The target is the acyl carrier protein from Defluviimonas.

Target sequence: MPDTEIQLRFLTARILDIDAESITPATRFVEDLGVGSLETVELMMAFEHELDMEIPDDVVETLRTFGAAVNYVRANRYLAGSVA

Starting minibinder: SDAAYKARFLRRSRELIEEKAPFPPPDMEEALRLAGRFADAYIQNASREEKRRARQEFRGYIERVLEELARMQ

Folding the sequences together gives this model.
């Protein structure tokens, strides 16, 4: 399996049409990448489908940085694999 | 499940529209139909082109809402 951080970095860069190298764990979606509410919905839709996982609404609100998203995917992908 | 996935996307879409247009919202039924078609494209494993088209229709609607709000100022 590819590394989750690398996988999410390229997925995020593709959805937002930005350079993947500009994304670090400390990068803030809103403040640093200009992600608005529309982009947030698009990212979550892509994350859930492409990575075969679910992100609860209250968790979405907590994922302020790229690193937070990576941490969640690592934990949730493990659980999704168990459910499947 | 597919149903839970779609319901979450529609809820997120509704919250988005209500946040951006708190005064008389645009046609919410149309917005949610476009959001639903976008979600369905993923659920049905539609072609890349169909997914892109559904995304652009949804995004285009939201962009029109934002433009209307800017003009109301």
């Amino acid at each position: 399996m590819p590394d989750t951080e690398i996988q999410l970095r390229f997925l995020t860069a593709r959805i937002l049409d930005i350079d993947a190298e500009s994304i670090t764990p400390a990068t803030r979606f809103v403040e640093d990448l200009g992600v608005g509410s529309l982009e947030t919905v698009e990212l979550m839709m892509a994350f859930e489908h492409e990575l075969d996982m679910e992100i609860p609404d209250d968790v979405v609100e907590t994922l302020r940085t790229f690193g937070a998203a990576v941490n969640y995917v690592r934990a949730n992908r493990y659980l999704a694999g168990s459910v499947a | 499940s597919d149903a839970a996935y779609k319901a979450r996307f529609l809820r997120r879409s509704r919250e988005l529209i209500e946040e951006k247009a708190p005064f008389p919202p645009p046609d919410m039924e149309e917005a949610l139909r476009l959001a639903g078609r976008f979600a369905d494209a993923y659920i049905q494993n539609a072609s890349r082109e169909e997914k892109r088209r559904a995304r652009q229709e949804f995004r285009g609607y939201i962009e029109r809402v934002l433009e209307e709000l800017a003009r109301m100022q």

All structures and binding outcomes here are computed predictions, not laboratory measurements.

Problem: What does R59Y, in the binder's third helix, do to the starting design?

Solution: It is predicted to be deleterious. Binder Arg59 lies against target Leu38 and forms salt bridges with Glu39 and Glu42. The tyrosine design cannot be placed reliably, but losing a positive charge beside these acids is a likely cause.

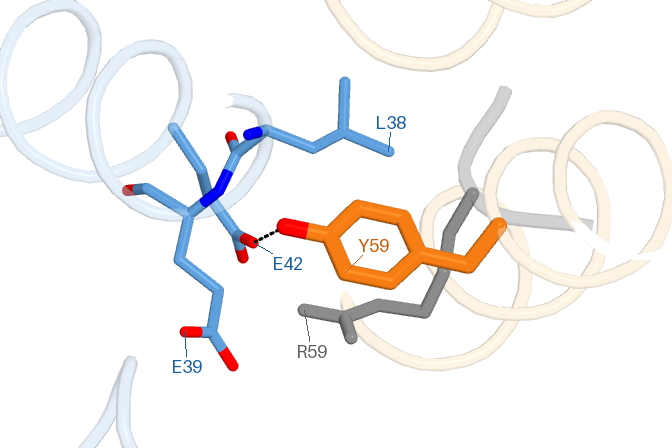
R59Y near target Leu38, Glu39 and Glu42, with the old side chain gray, the new one orange and target residues blue. The close-ups each come from a single predicted structure, whose polar contacts are dashed; some don't hold up in repeat predictions, and the text doesn't count them.

Problem: How does I62M, further along that helix, compare with the start?

Solution: Predicted binding is essentially unchanged. Methionine rests on target Leu38 as isoleucine does, so either hydrophobic shape seems to serve. The starting design remains the current lead.

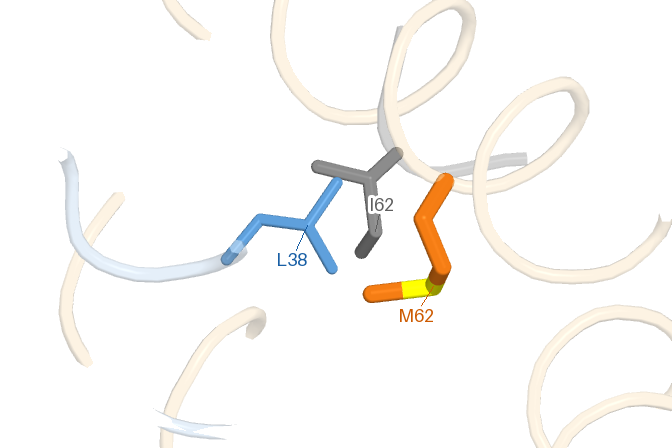
I62M beside target Leu38.

Problem: What if binder position 59 takes a small polar residue, as in R59N?

Solution: This design ranks worse and has no dependable pose. Asparagine, uncharged like tyrosine, cannot replace the salt bridges to target Glu39 and Glu42, which again suggests that charge matters.

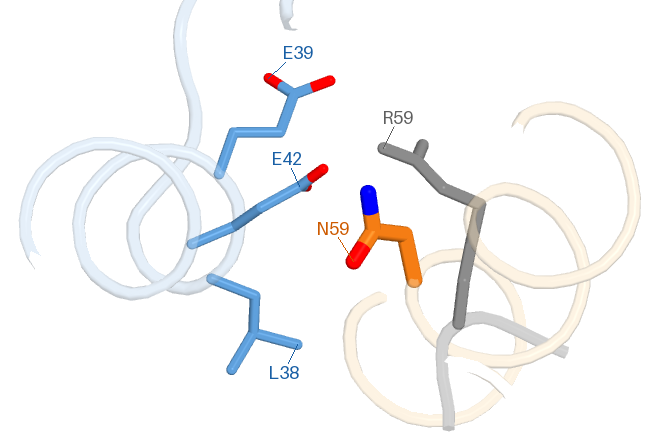
R59N with target Leu38, Glu39 and Glu42.

Problem: How does Y42Q, in the binder's second helix, fare?

Solution: It is expected to reduce affinity. Binder Tyr42 leans on target His49 and also hydrogen-bonds to it through the backbone. The new arrangement is uncertain, but glutamine retains the backbone groups, so the missing aromatic surface is the likelier explanation.

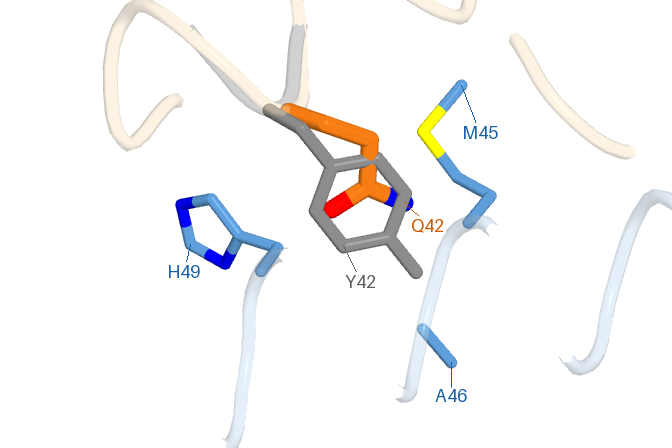
Y42Q laid onto the earlier design's pose, with target Met45, Ala46 and His49.

Problem: What follows from R12W in the binder's first helix?

Solution: Predicted binding is greatly reduced. Binder Arg12 touches target Val41, pairs with Glu48 and Asp57, and hydrogen-bonds to the Ile55 backbone. No trustworthy pose emerges for tryptophan, whose bulky, neutral ring probably cannot sustain this polar network.

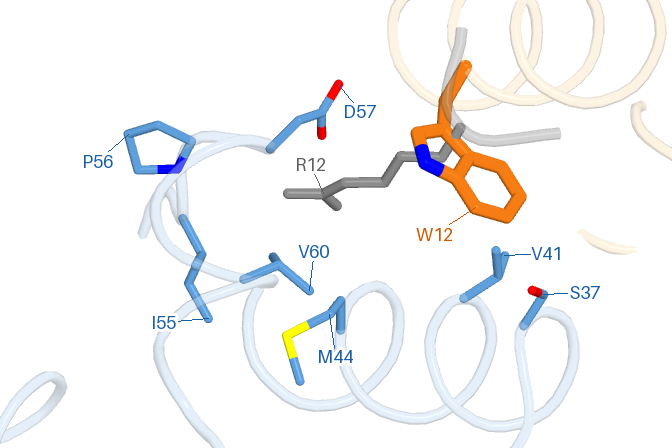
R12W among target residues including Val41, Met44, Ile55 and Asp57.

Problem: K20Q removes a charge later in the first helix. What is the effect?

Solution: The substitution is predicted to be neutral. Binder Lys20 only grazes target Ser37, and glutamine makes no lasting contact, so little appears to be at stake. Lysine stays.

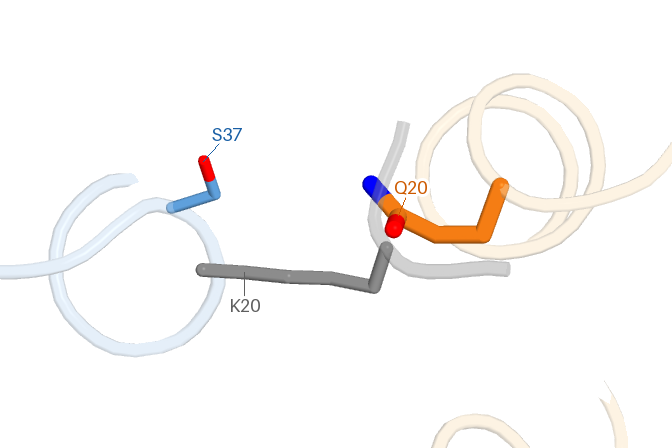
K20Q near target Ser37.

Problem: What happens when R48D reverses a charge in the binder's third helix?

Solution: The design is predicted to bind more tightly. Binder Arg48 has no stable partner on the target, whereas Asp48 lies against target Arg14 and forms a salt bridge. Matching that positive charge plausibly explains the gain, and this becomes the current lead.

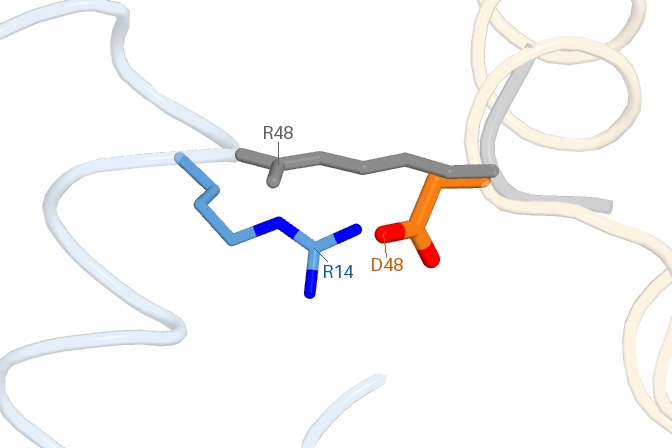
R48D with target Arg14, the old binder laid onto the new pose.

Problem: With R48D in place, how does shortening a first-helix side chain through L16A turn out?

Solution: It is predicted to be beneficial. Alanine keeps leucine's contacts with target Ser37 and Leu38. Binder Arg12 loses touch with target Met45, but binder Glu19, Lys20 and Phe38 now reach target Ser37, Leu38 and Met45, respectively. The smaller residue may let the proteins settle closer. The current lead is now R48D+L16A.

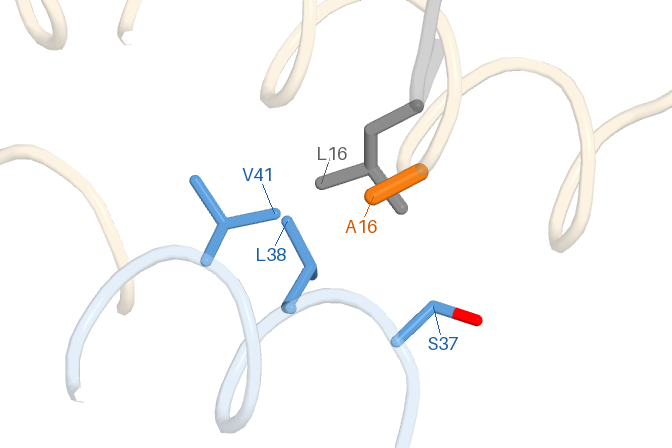
L16A facing target Ser37, Leu38 and Val41.

Problem: Where does E19K, a charge reversal one helical turn away, rank?

Solution: It ranks about level and is not kept. Binder Glu19's hydrogen bond to target Ser37 disappears, while other contacts shift and binder Asn45 gains a bond to target His49. The lost bond may be minor, or the changes may cancel.

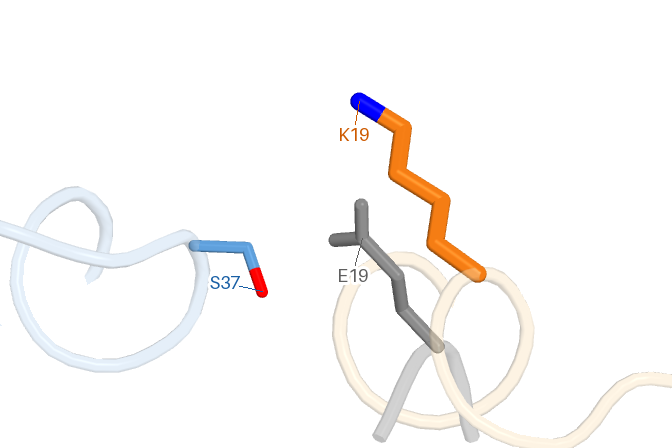
E19K next to target Ser37.

Problem: What does an aliphatic residue do at binder position 12, as in R12L?

Solution: The design is predicted to bind more weakly. Leucine meets target Val41 and Met44 but gives up arginine's polar links to Glu48, Asp57 and the Ile55 backbone. Binder Arg8 leaves target Glu54 for Asp57 and Ile55, apparently without making up the loss.

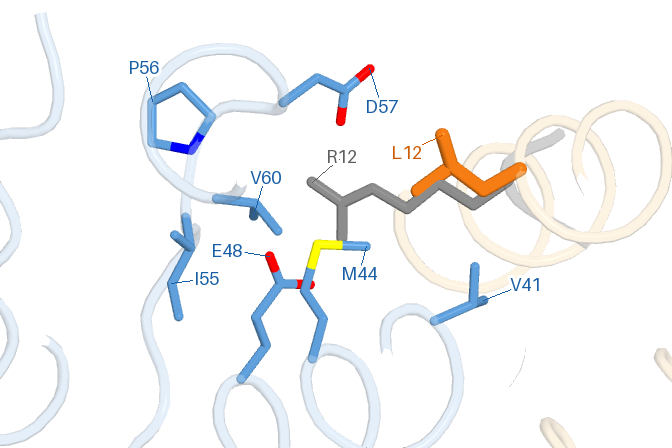
R12L with target residues including Val41, Met44, Glu48, Ile55 and Asp57.

Problem: How does S13V, at the next binder position, compare with the current lead?

Solution: Predicted binding is about the same, and serine stays. Serine skims target Val41, and valine only brushes Val41 and Leu38, perhaps too lightly for its hydrophobic surface to count.

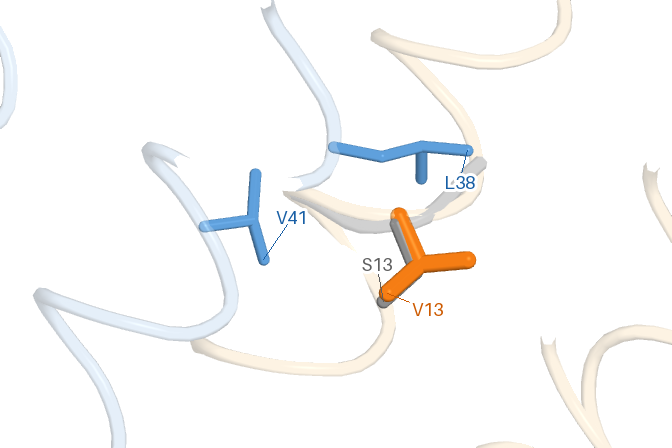
S13V near target Leu38 and Val41.

Problem: What is the result of I43H in the binder's second helix?

Solution: It ranks far worse, with no reliable placement on the target. Binder Ile43 makes only glancing contact with target His49, so the contacts do not explain the drop. Isoleucine might support the binder's own fold, though that is conjecture.

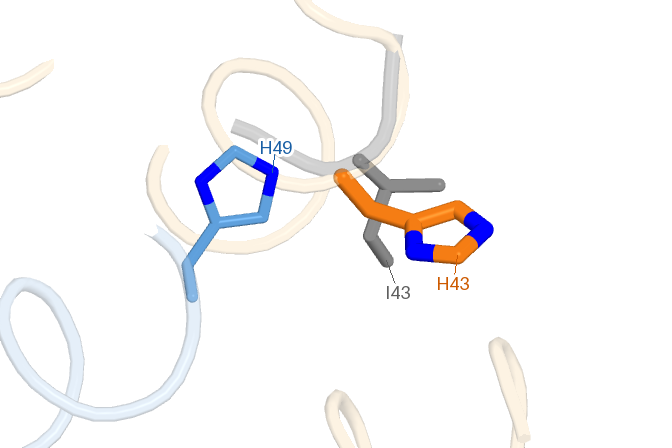
I43H beside target His49.

Problem: F9I trades a first-helix ring for a branched side chain. How does it do?

Solution: Predicted binding is reduced. Binder Phe9 spans target Val41 and Met45, while isoleucine reaches only Met45. Binder Arg59 also slips off target Leu38. This patch seems to need reach as well as hydrophobic character.

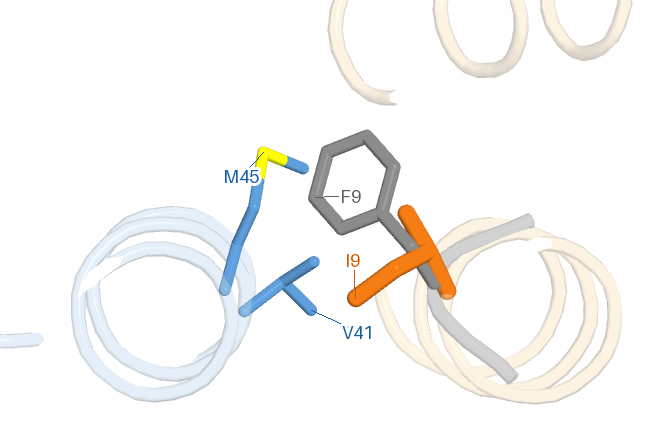
F9I opposite target Val41 and Met45.

Problem: And what of F38L, a similar exchange in the second helix?

Solution: It is expected to enhance affinity and joins the current lead. Leucine keeps phenylalanine's contact with target Glu42 but leaves Met45, which binder Arg12 now touches. Among other shifts, binder Asp48 settles against target Arg14, and binder Arg59 leaves target Leu38 and Glu39 while bonding to the Ile15 backbone. The gain may reflect overall fit, since no single contact explains it.

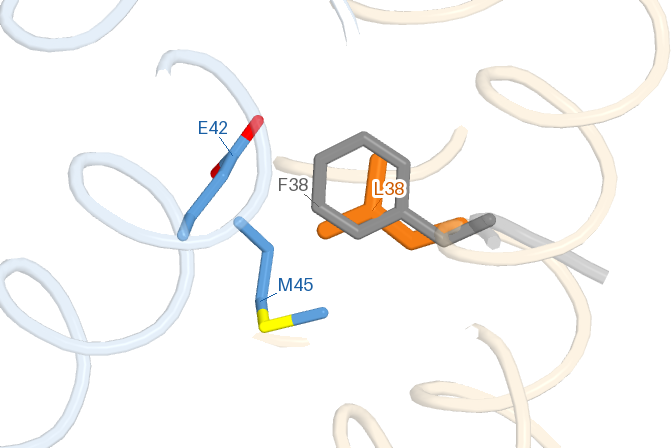
F38L with target Glu42 and Met45.

Problem: What if binder position 9 becomes acidic through F9E?

Solution: The substitution is predicted to be strongly deleterious, and the pose is unresolved. Glutamate presumably forfeits the ring's cover of target Val41 and Met45 while bringing a charge to a nonpolar surface. That would fit the milder loss with isoleucine.

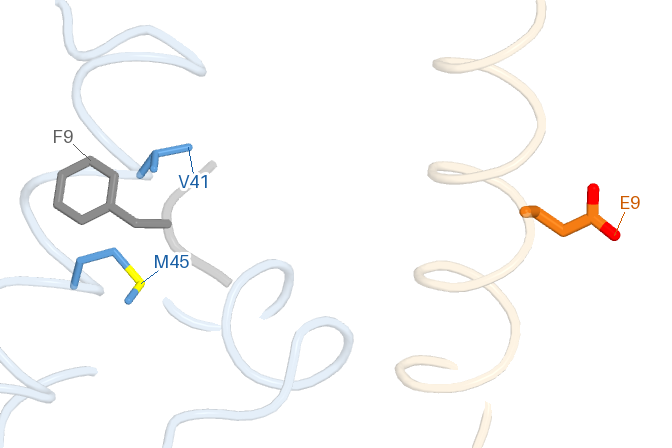
F9E laid onto the earlier design's pose, with target Val41 and Met45.

Problem: How does R59K, in the binder's third helix, affect the current lead?

Solution: Predicted binding improves, and lysine is kept. In this background, binder Arg59 engages target Glu42 and the Ile15 backbone. Lys59 instead lies along target Glu39 and forms a salt bridge with it. Unlike tyrosine and asparagine, lysine preserves the positive charge, and it may position that charge better than arginine.

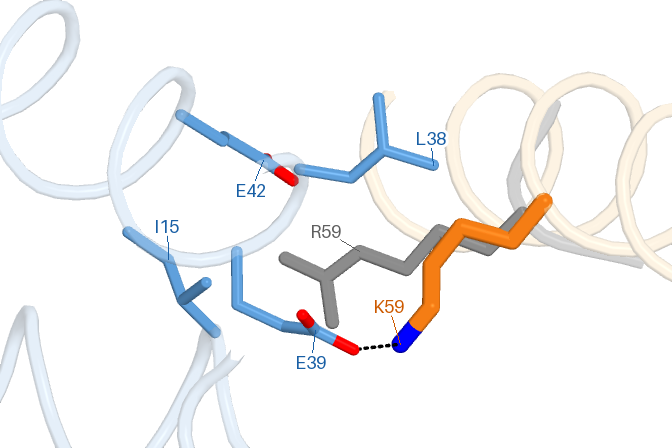
R59K among target Ile15, Leu38, Glu39 and Glu42.

The best design overall carries L16A+F38L+R48D+R59K. It ranks far better than the start, and its interface is predicted with confidence.

Final sequence: SDAAYKARFLRRSREAIEEKAPFPPPDMEEALRLAGRLADAYIQNASDEEKRRARQEFKGYIERVLEELARMQ

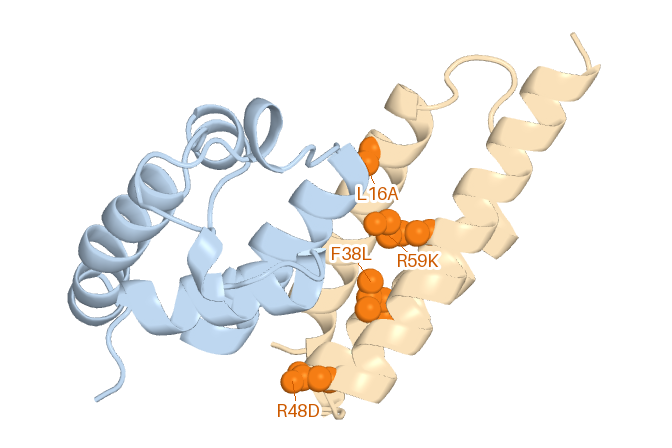
The whole final complex, with the target pale blue, the binder pale orange and side chains that differ from the start as orange spheres.

The predictions favor a binder that covers the target's hydrophobic patch and matches the surrounding charges. A large hydrophobic ring at binder position 9 spans target Val41 and Met45, while binder Ala16, Phe58 and Ile62 gather around target Leu38. Binder Tyr5 and Tyr42 supply aromatic surface near target His49. Smaller side chains are preferred in places: alanine over leucine at binder position 16, and leucine over phenylalanine at 38.

Among charged residues, the predictions favor binder Arg12 facing target Glu48 and Asp57, binder Lys59 facing target Glu39, and binder Asp48 facing target Arg14. Binder Arg8, Arg11 and Arg55 also pair with target acids in the model, though none is varied here. Binder positions 13, 19, 20 and 62 tolerate the substitutions tried.

The changes to avoid, on these predictions, are removing the positive charge at binder position 12 or 59, replacing the ring at 9 or 42, and especially placing tryptophan at 12, glutamate at 9 or histidine at 43.